# Mutations in a minibinder against a staphylococcal acyltransferase

The target was glycosyl-4,4'-diaponeurosporenoate acyltransferase from Staphylococcus, possibly one domain of it.

Target sequence: MKKEAFICTLYWFLMHMSISMIGTILSNKFFEKNTRYFKTFNWEHEGRFWEKWFRVKSWKDHLPDGNKLNSKIKSKVRLEKIYSKTYIEEFIIETKKAELIHILSVTPCLIFLNQERKIKNINILYAILVNVPFVIVQRYNRPKLERYYQRKFLK

Starting minibinder: MSAREERRRRKEMQIEALRELLEVLDIDIDSVERALRRISEAEDDDEAREMLARLLARARQKAVFF

The predicted pose of the binder on its target:
């Protein structure tokens, strides 16, 4: 039991590191060109679906932000860039990248399908719980960012 | 209009733009309201602007990991 827990923990650590590297390799141009896969579907109602059925507003701010080094943001130059066209464009691309990376991060759980039921269920639940909330948040935020972008820069 | 008034207006415009973006993203409303209240009450609005910017940075960096 302790050996299996350690092996699973090491496995997931290596998978998270590997998949994160894929995110750094894919250029912003890849995400600009492949907009079809990241379009908001009609059934999502420009993101309102996620709030109506999942109550995203109530839990999204409690998710880990990965860096937690927000206290290091001391440059006033960053504040002046916040409402620039480029900042919002990069923000939209980041939602696509984060969505893709978290979708890919679920797939390593597939090796557990042939494992003992308890080990299988724990690792599948882990994969869903650590990744699906982030996918939902990206799909909730992206249409709002796109509407903001259109309103502020394309009128 | 004096240079001091122009700097104040520019800061207020920056704060309003940041507040608007935070509202679009539904960032923790209580944290945003506390920061805005501190701006109206406190003499130093740079701290409140940095607090709002940190909230936006956290929302933008909703993690690739975890």
């Amino acid at each position: 039991m302790k050996k299996e827990a350690f092996i699973c923990t090491l496995y997931w650590f290596l998978m998270h590191m590997s998949i994160s590297m894929i995110g750094t390799i894919l250029s912003n141009k890849f995400f600009e060109k492949n907009t079809r896969y990241f379009k908001t579907f009609n059934w999502e109602h420009e993101g309102r679906f996620w709030e109506k059925w999942f109550r995203v507003k109530s839990w999204k701010d409690h998710l880990p932000d990965g860096n937690k080094l927000n206290s290091k943001i001391k440059s006033k130059v960053r504040l002046e860039k916040i409402y620039s066209k480029t900042y919002i464009e990069e923000f939209i691309i980041e939602t696509k990248k984060a969505e893709l990376i978290h979708i890919l991060s679920v797939t390593p759980c597939l090796i557990f399908l042939n494992q003992e039921r308890k080990i299988k269920n724990i690792n599948i639940l882990y994969a869903i719980l650590v990744n699906v909330p982030f996918v939902i948040v990206q799909r909730y935020n992206r249409p709002k960012l796109e509407r903001y972008y259109q309103r502020k820069f394309l009128k | 209009m004096s240079a001091r008034e122009e700097r104040r207006r520019r800061k207020e415009m920056q704060i309003e733009a940041l507040r608007e973006l935070l509202e679009v993203l539904d960032i923790d409303i209580d944290s945003v309201e506390r920061a805005l209240r501190r701006i109206s009450e406190a003499e130093d609005d740079d701290e409140a602007r940095e607090m709002l910017a940190r909230l936006l940075a956290r929302a933008r960096q909703k993690a690739v990991f975890f």

All structures and outcomes were predicted by computation, and binding was never measured.

1. The first trial combined R54D, Q61G and V64L, and came out far ahead of the starting design in the prediction. In the binder's third helix, Val64 had only grazed target Ile101. With the binder now repositioned, Leu64 lay against target Phe91, Glu94 and Thr95, and its backbone hydrogen-bonded to Gln138. Gly61 formed a backbone hydrogen bond with target Gly66, while position 54 remained peripheral. Better packing and a closer backbone approach may both have helped; all three mutations were carried forward.

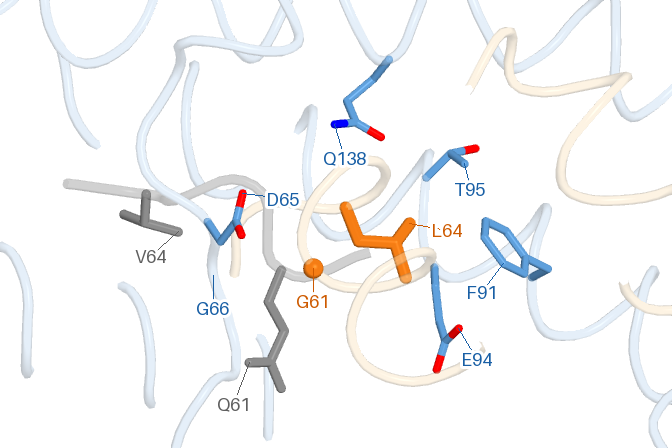
V64L and Q61G near target Gly66, Phe91, Glu94 and Thr95, with the old binder laid onto the new pose (old side chains gray, new ones orange, target residues blue). These views use one predicted model apiece and draw its polar contacts as dashes; the text counts only contacts that most of the models share.

2. R49W with A63V, both in the third helix, was inferior by the score to the best design so far. Trp49 settled against target Leu79, which arginine had only brushed. Val63 touched target Ala98 but lost alanine's packing on Phe91 and backbone hydrogen bond to Gln138. The branched valine may have fitted poorly, although its effect was not isolated.

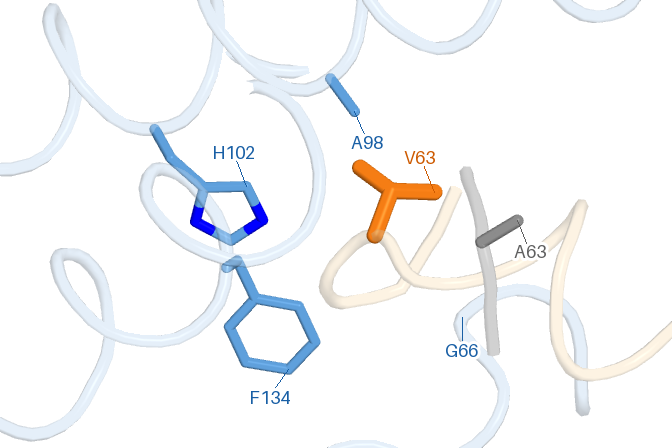
A63V near target Ala98 and His102, with the old binder laid onto the new pose.

3. Pairing D26Q with R49W put the design far behind in the prediction. No reliable placement on the target emerged, so new contacts could not be read. Asp26, in the loop after the binder's first helix, had formed a hydrogen bond with target Tyr140 and a salt bridge with Lys144, the latter impossible for neutral glutamine.

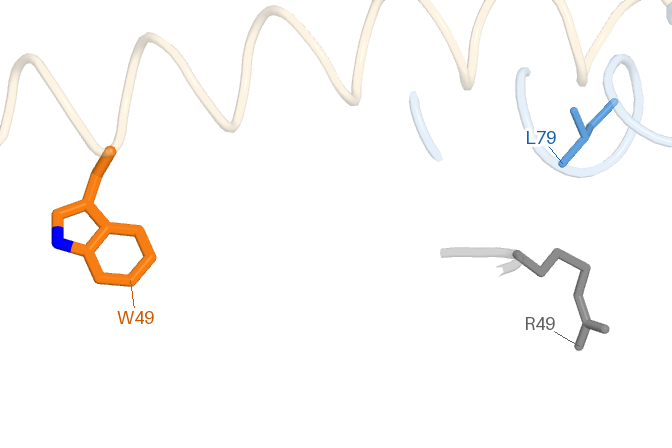
R49W near target Leu79, with the variant laid onto the earlier pose.

4. L21F, D26G and F65H together were far inferior by the score, and the binder's position became uncertain. Leu21 of the first helix had rested on target Tyr87 and Phe91, and Phe65, in the binder's tail, on Leu63, Pro64, Phe134 and Val137. Added bulk at 21, the lost charge at 26 or a more polar ring at 65 could each have contributed.

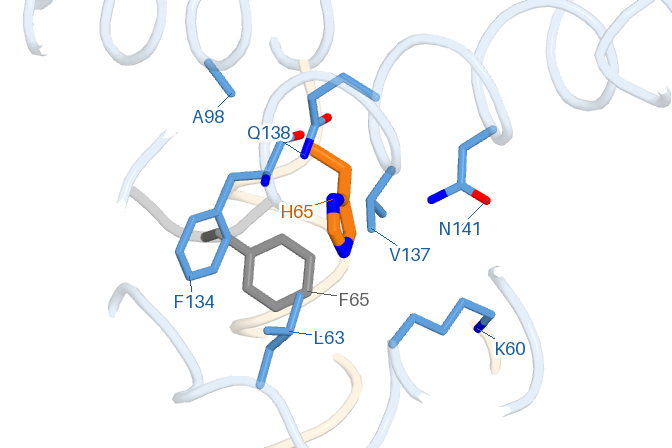
F65H near target Leu63, Phe134 and Val137, with the variant laid onto the earlier pose.

5. The single mutation A53G came out behind in the prediction. Ala53 had packed from the third helix against target Ser75 and Lys76, whereas glycine made only glancing contact with Ser75 and Leu79. The methyl group probably filled a small space, and alanine also supports a helix better than glycine.

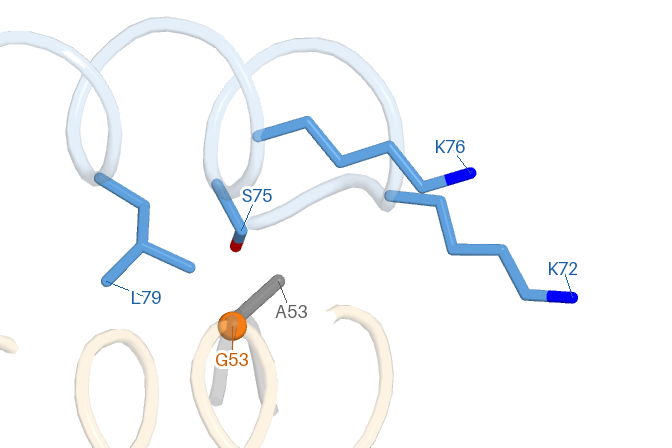
A53G beside target Ser75, Lys76 and Leu79.

6. With R10Q, R49H and F65M, the design was far inferior by the score. Gln10 gave up a marginal contact with target Tyr83, and His49 packed on Leu79. Met65 merely grazed target His102, leaving the hydrophobic patch that phenylalanine had covered. This seemed the likeliest cost, since a flexible thioether is an imperfect substitute for a broad ring.

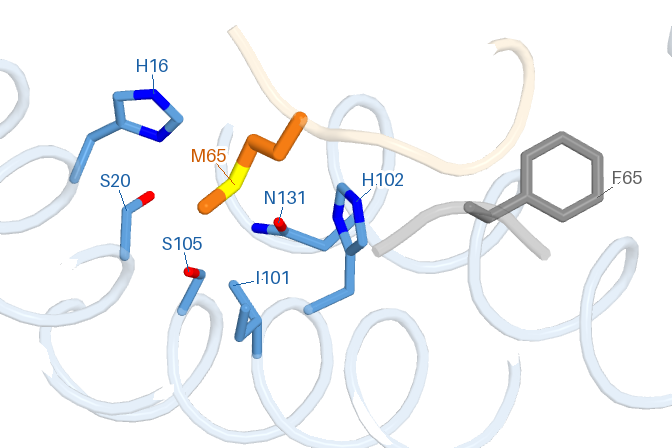
F65M near target Ile101 and His102, with the old binder laid onto the new pose.

7. Tested alone, D26Q fell far behind the best design so far in the prediction. Glutamine kept the hydrogen bond to target Tyr140 and touched Lys57, but the salt bridge to Lys144 disappeared, as did several contacts of the binder's first helix. The negative charge apparently mattered, and its removal could have sufficed for the outcomes of trials 3 and 4.

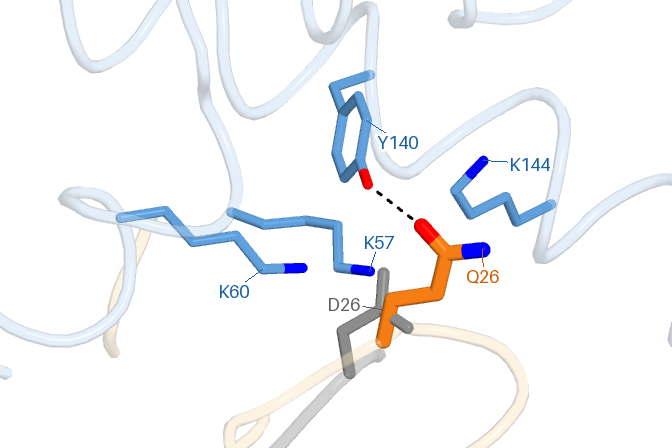
D26Q among target Lys57, Lys60, Tyr140 and Lys144.

8. A variant carrying M13W, L25Y and L64S was far inferior by the score and had no dependable pose. In the first helix, Met13 had lain on target Tyr83, and Leu25 on Asn141 and Leu145. Larger rings may have crowded these sites, while serine offered little to replace Leu64's packing around target Phe91.

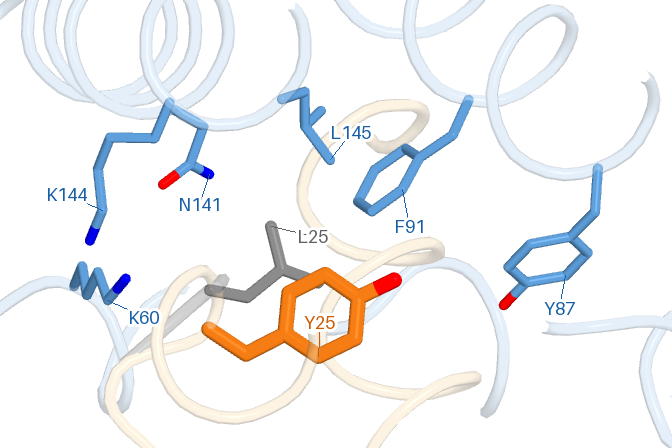
L25Y near target Phe91, Asn141 and Leu145.

9. The prediction placed E50L with L52Y, both in the third helix, far behind. Leucine could not maintain Glu50's salt bridges with target Lys72 and Lys76. Tyr52 added target Ile82 to the existing Leu79 contact, but the binder shifted and its Val24 lost contacts with target Lys144 and Leu145. Either the missing charge or the extra bulk might have unseated it.

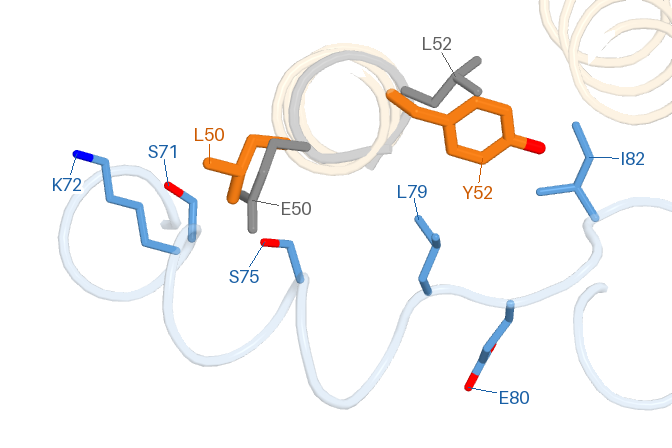
E50L and L52Y near target Lys72, Leu79 and Ile82, with the old binder laid onto the new pose.

10. A57L proved far inferior by the score. Ala57, in the third helix, had lightly touched target Ser71, Lys72 and Ser75; leucine instead packed against Ile73, Lys74 and Val77. Both salt bridges of binder Glu50 were lost, suggesting that the larger side chain gained its contacts by disturbing a close fit.

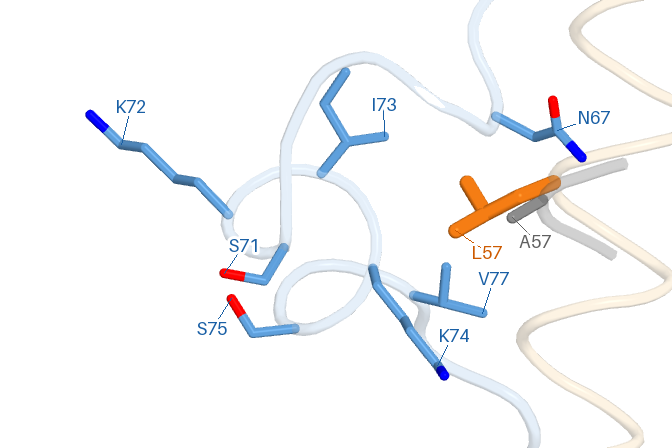
A57L beside target Lys72, Ile73, Lys74 and Val77.

11. E20V and L25F, in the first helix, came out far behind in the prediction, with no convincing placement. Glu20 had packed against and hydrogen-bonded to target Tyr148 and formed a salt bridge with Lys152. Valine could supply neither polar interaction, and phenylalanine may have been too large for Leu25's site.

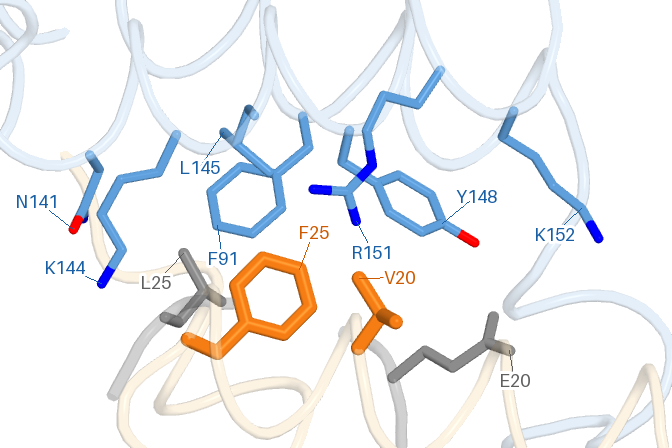
L25F and E20V near target Leu145, Tyr148 and Lys152.

12. The combination of A17G, E20L and L25E was far inferior by the score. The pose was too uncertain to show new contacts. The mutations removed a methyl group that had rested on target Ile82 and Tyr83, took away the acid facing Lys152, and put a charge where leucine had met Leu145. Any of these could have been costly.

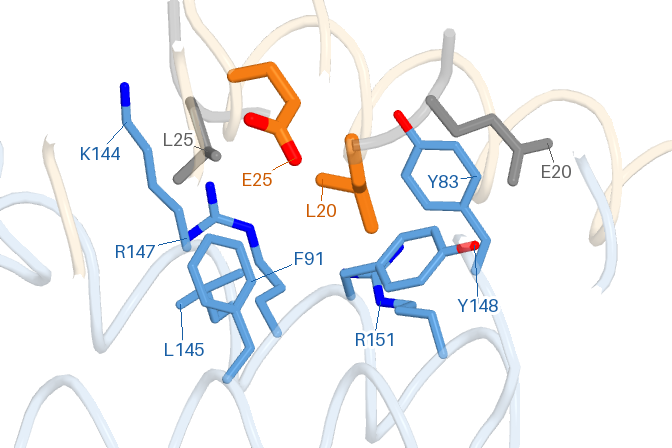
L25E and E20L near target Phe91, Leu145 and Tyr148.

13. V24Q, near the end of the first helix, finished far behind in the prediction. Glutamine still touched target Lys144 and Tyr148 and gained a hydrogen bond to Arg151, but lost valine's packing on Leu145. Binder Glu20 also lost its hydrogen bond to Tyr148. A compact hydrophobic group apparently suited this site better than a longer polar one.

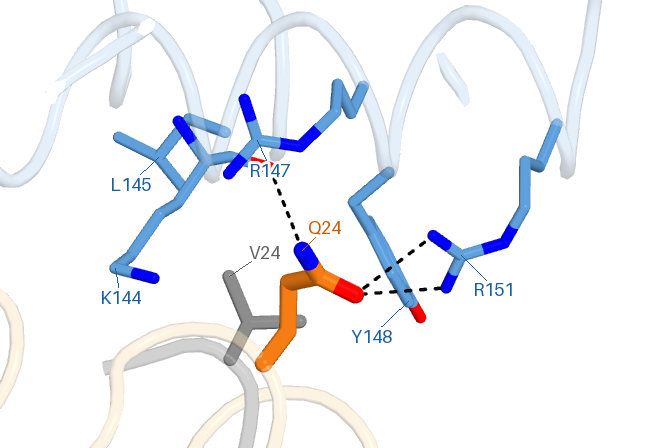
V24Q beside target Lys144, Leu145, Tyr148 and Arg151.

14. The charge reversal R60E was superior by the score. Arg60, in the third helix, had formed a salt bridge with target Glu94 but lay close to the like-charged Arg78. Glutamate paired with Arg78 instead and hydrogen-bonded to target Ser75 and Tyr87. Turning repulsion into attraction probably outweighed the lost bridge, and the mutation was kept.

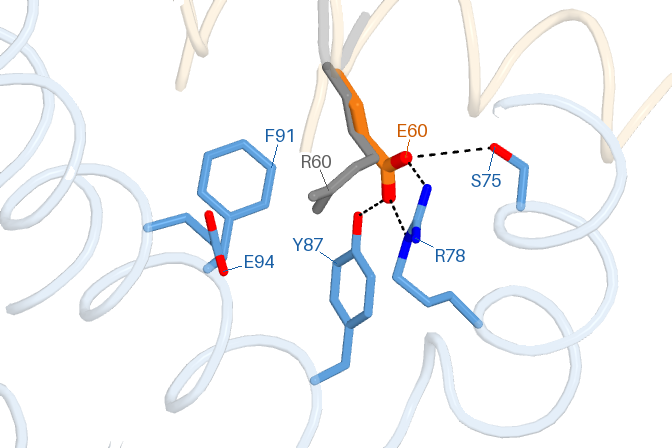
R60E among target Ser75, Arg78, Tyr87 and Glu94.

15. Adding A35T and F66Q brought the design out ahead in the prediction. Position 35, in the second helix, had no lasting target contact before or after. At the binder's end, Phe66 had lain on target Lys97 and Ala98, whereas Gln66 hydrogen-bonded to Glu94, the former partner of binder Arg60. Binder Gly61 lost its backbone hydrogen bond, and Asp28 gained one to target Asp61 despite their like charges. Neither mutation could be credited separately, and both were retained.

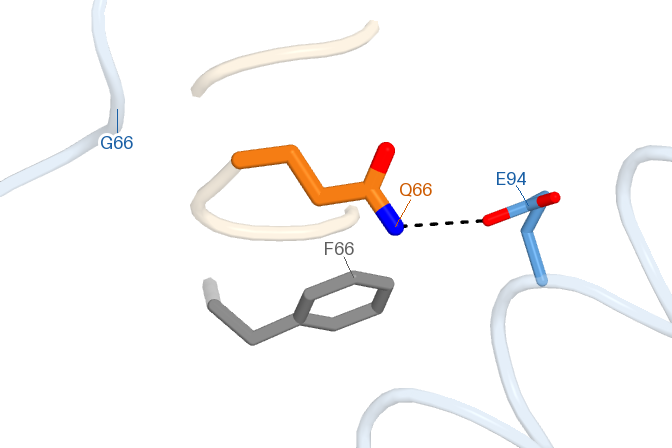
F66Q near target Gly66 and Glu94, with the old binder laid onto the new pose.

16. L22A, in the first helix, came out about level with the best design so far in the prediction. Neither leucine nor alanine consistently touched the target, which may explain the tolerance, although the binder's hydrogen bonds to target Asp61 were lost. Leu22 stayed.

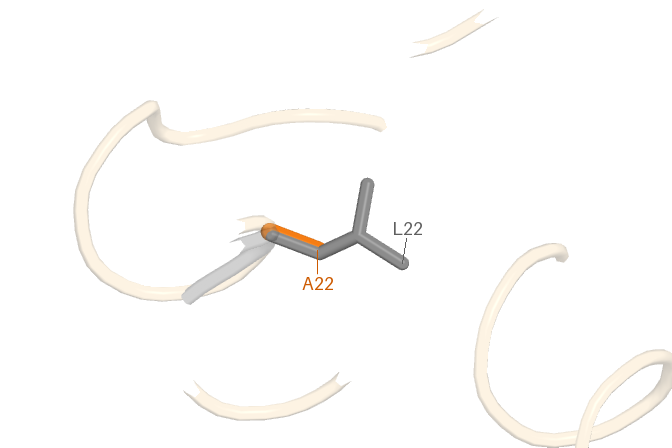
L22A, with no target residue close enough to be drawn.

The best design overall was that of trial 15, carrying A35T, R54D, R60E, Q61G, V64L and F66Q. It was far superior to the start by the score, and its interface was predicted with confidence.

Final sequence: MSAREERRRRKEMQIEALRELLEVLDIDIDSVERTLRRISEAEDDDEAREMLADLLARAEGKALFQ

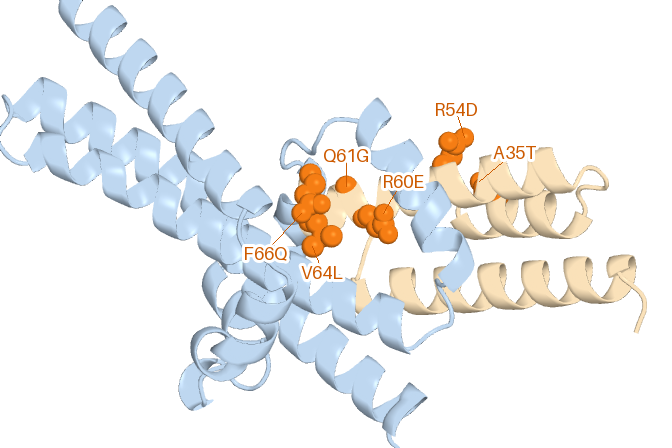
The final complex, with the target pale blue, the binder pale orange and the side chains that differ from the start as orange spheres.

The predictions favored an interface carried by the binder's first and third helices and the loops following them. Acids suited the target's basic residues: binder Asp26 against Lys144, Glu60 against Arg78 and, on evidence from combined mutations only, Glu20 against Lys152 and Glu50 against Lys72 and Lys76.

Between these charges, the predictions favored hydrophobic groups of moderate size, with binder Val24 and Leu25 on target Leu145, and Leu21 and Leu64 on Phe91. The better designs also kept the aromatic Phe65 against target Phe134 and Val137. Of these positions, only 24 was tested alone. Alanine was preferred to glycine at binder position 53 and to leucine at 57, and possibly to valine at 63.

The changes to avoid, as modelled, were neutralizing the interface acids, placing a positive charge beside target Arg78, making the hydrophobic contacts polar, and enlarging side chains that already fitted closely.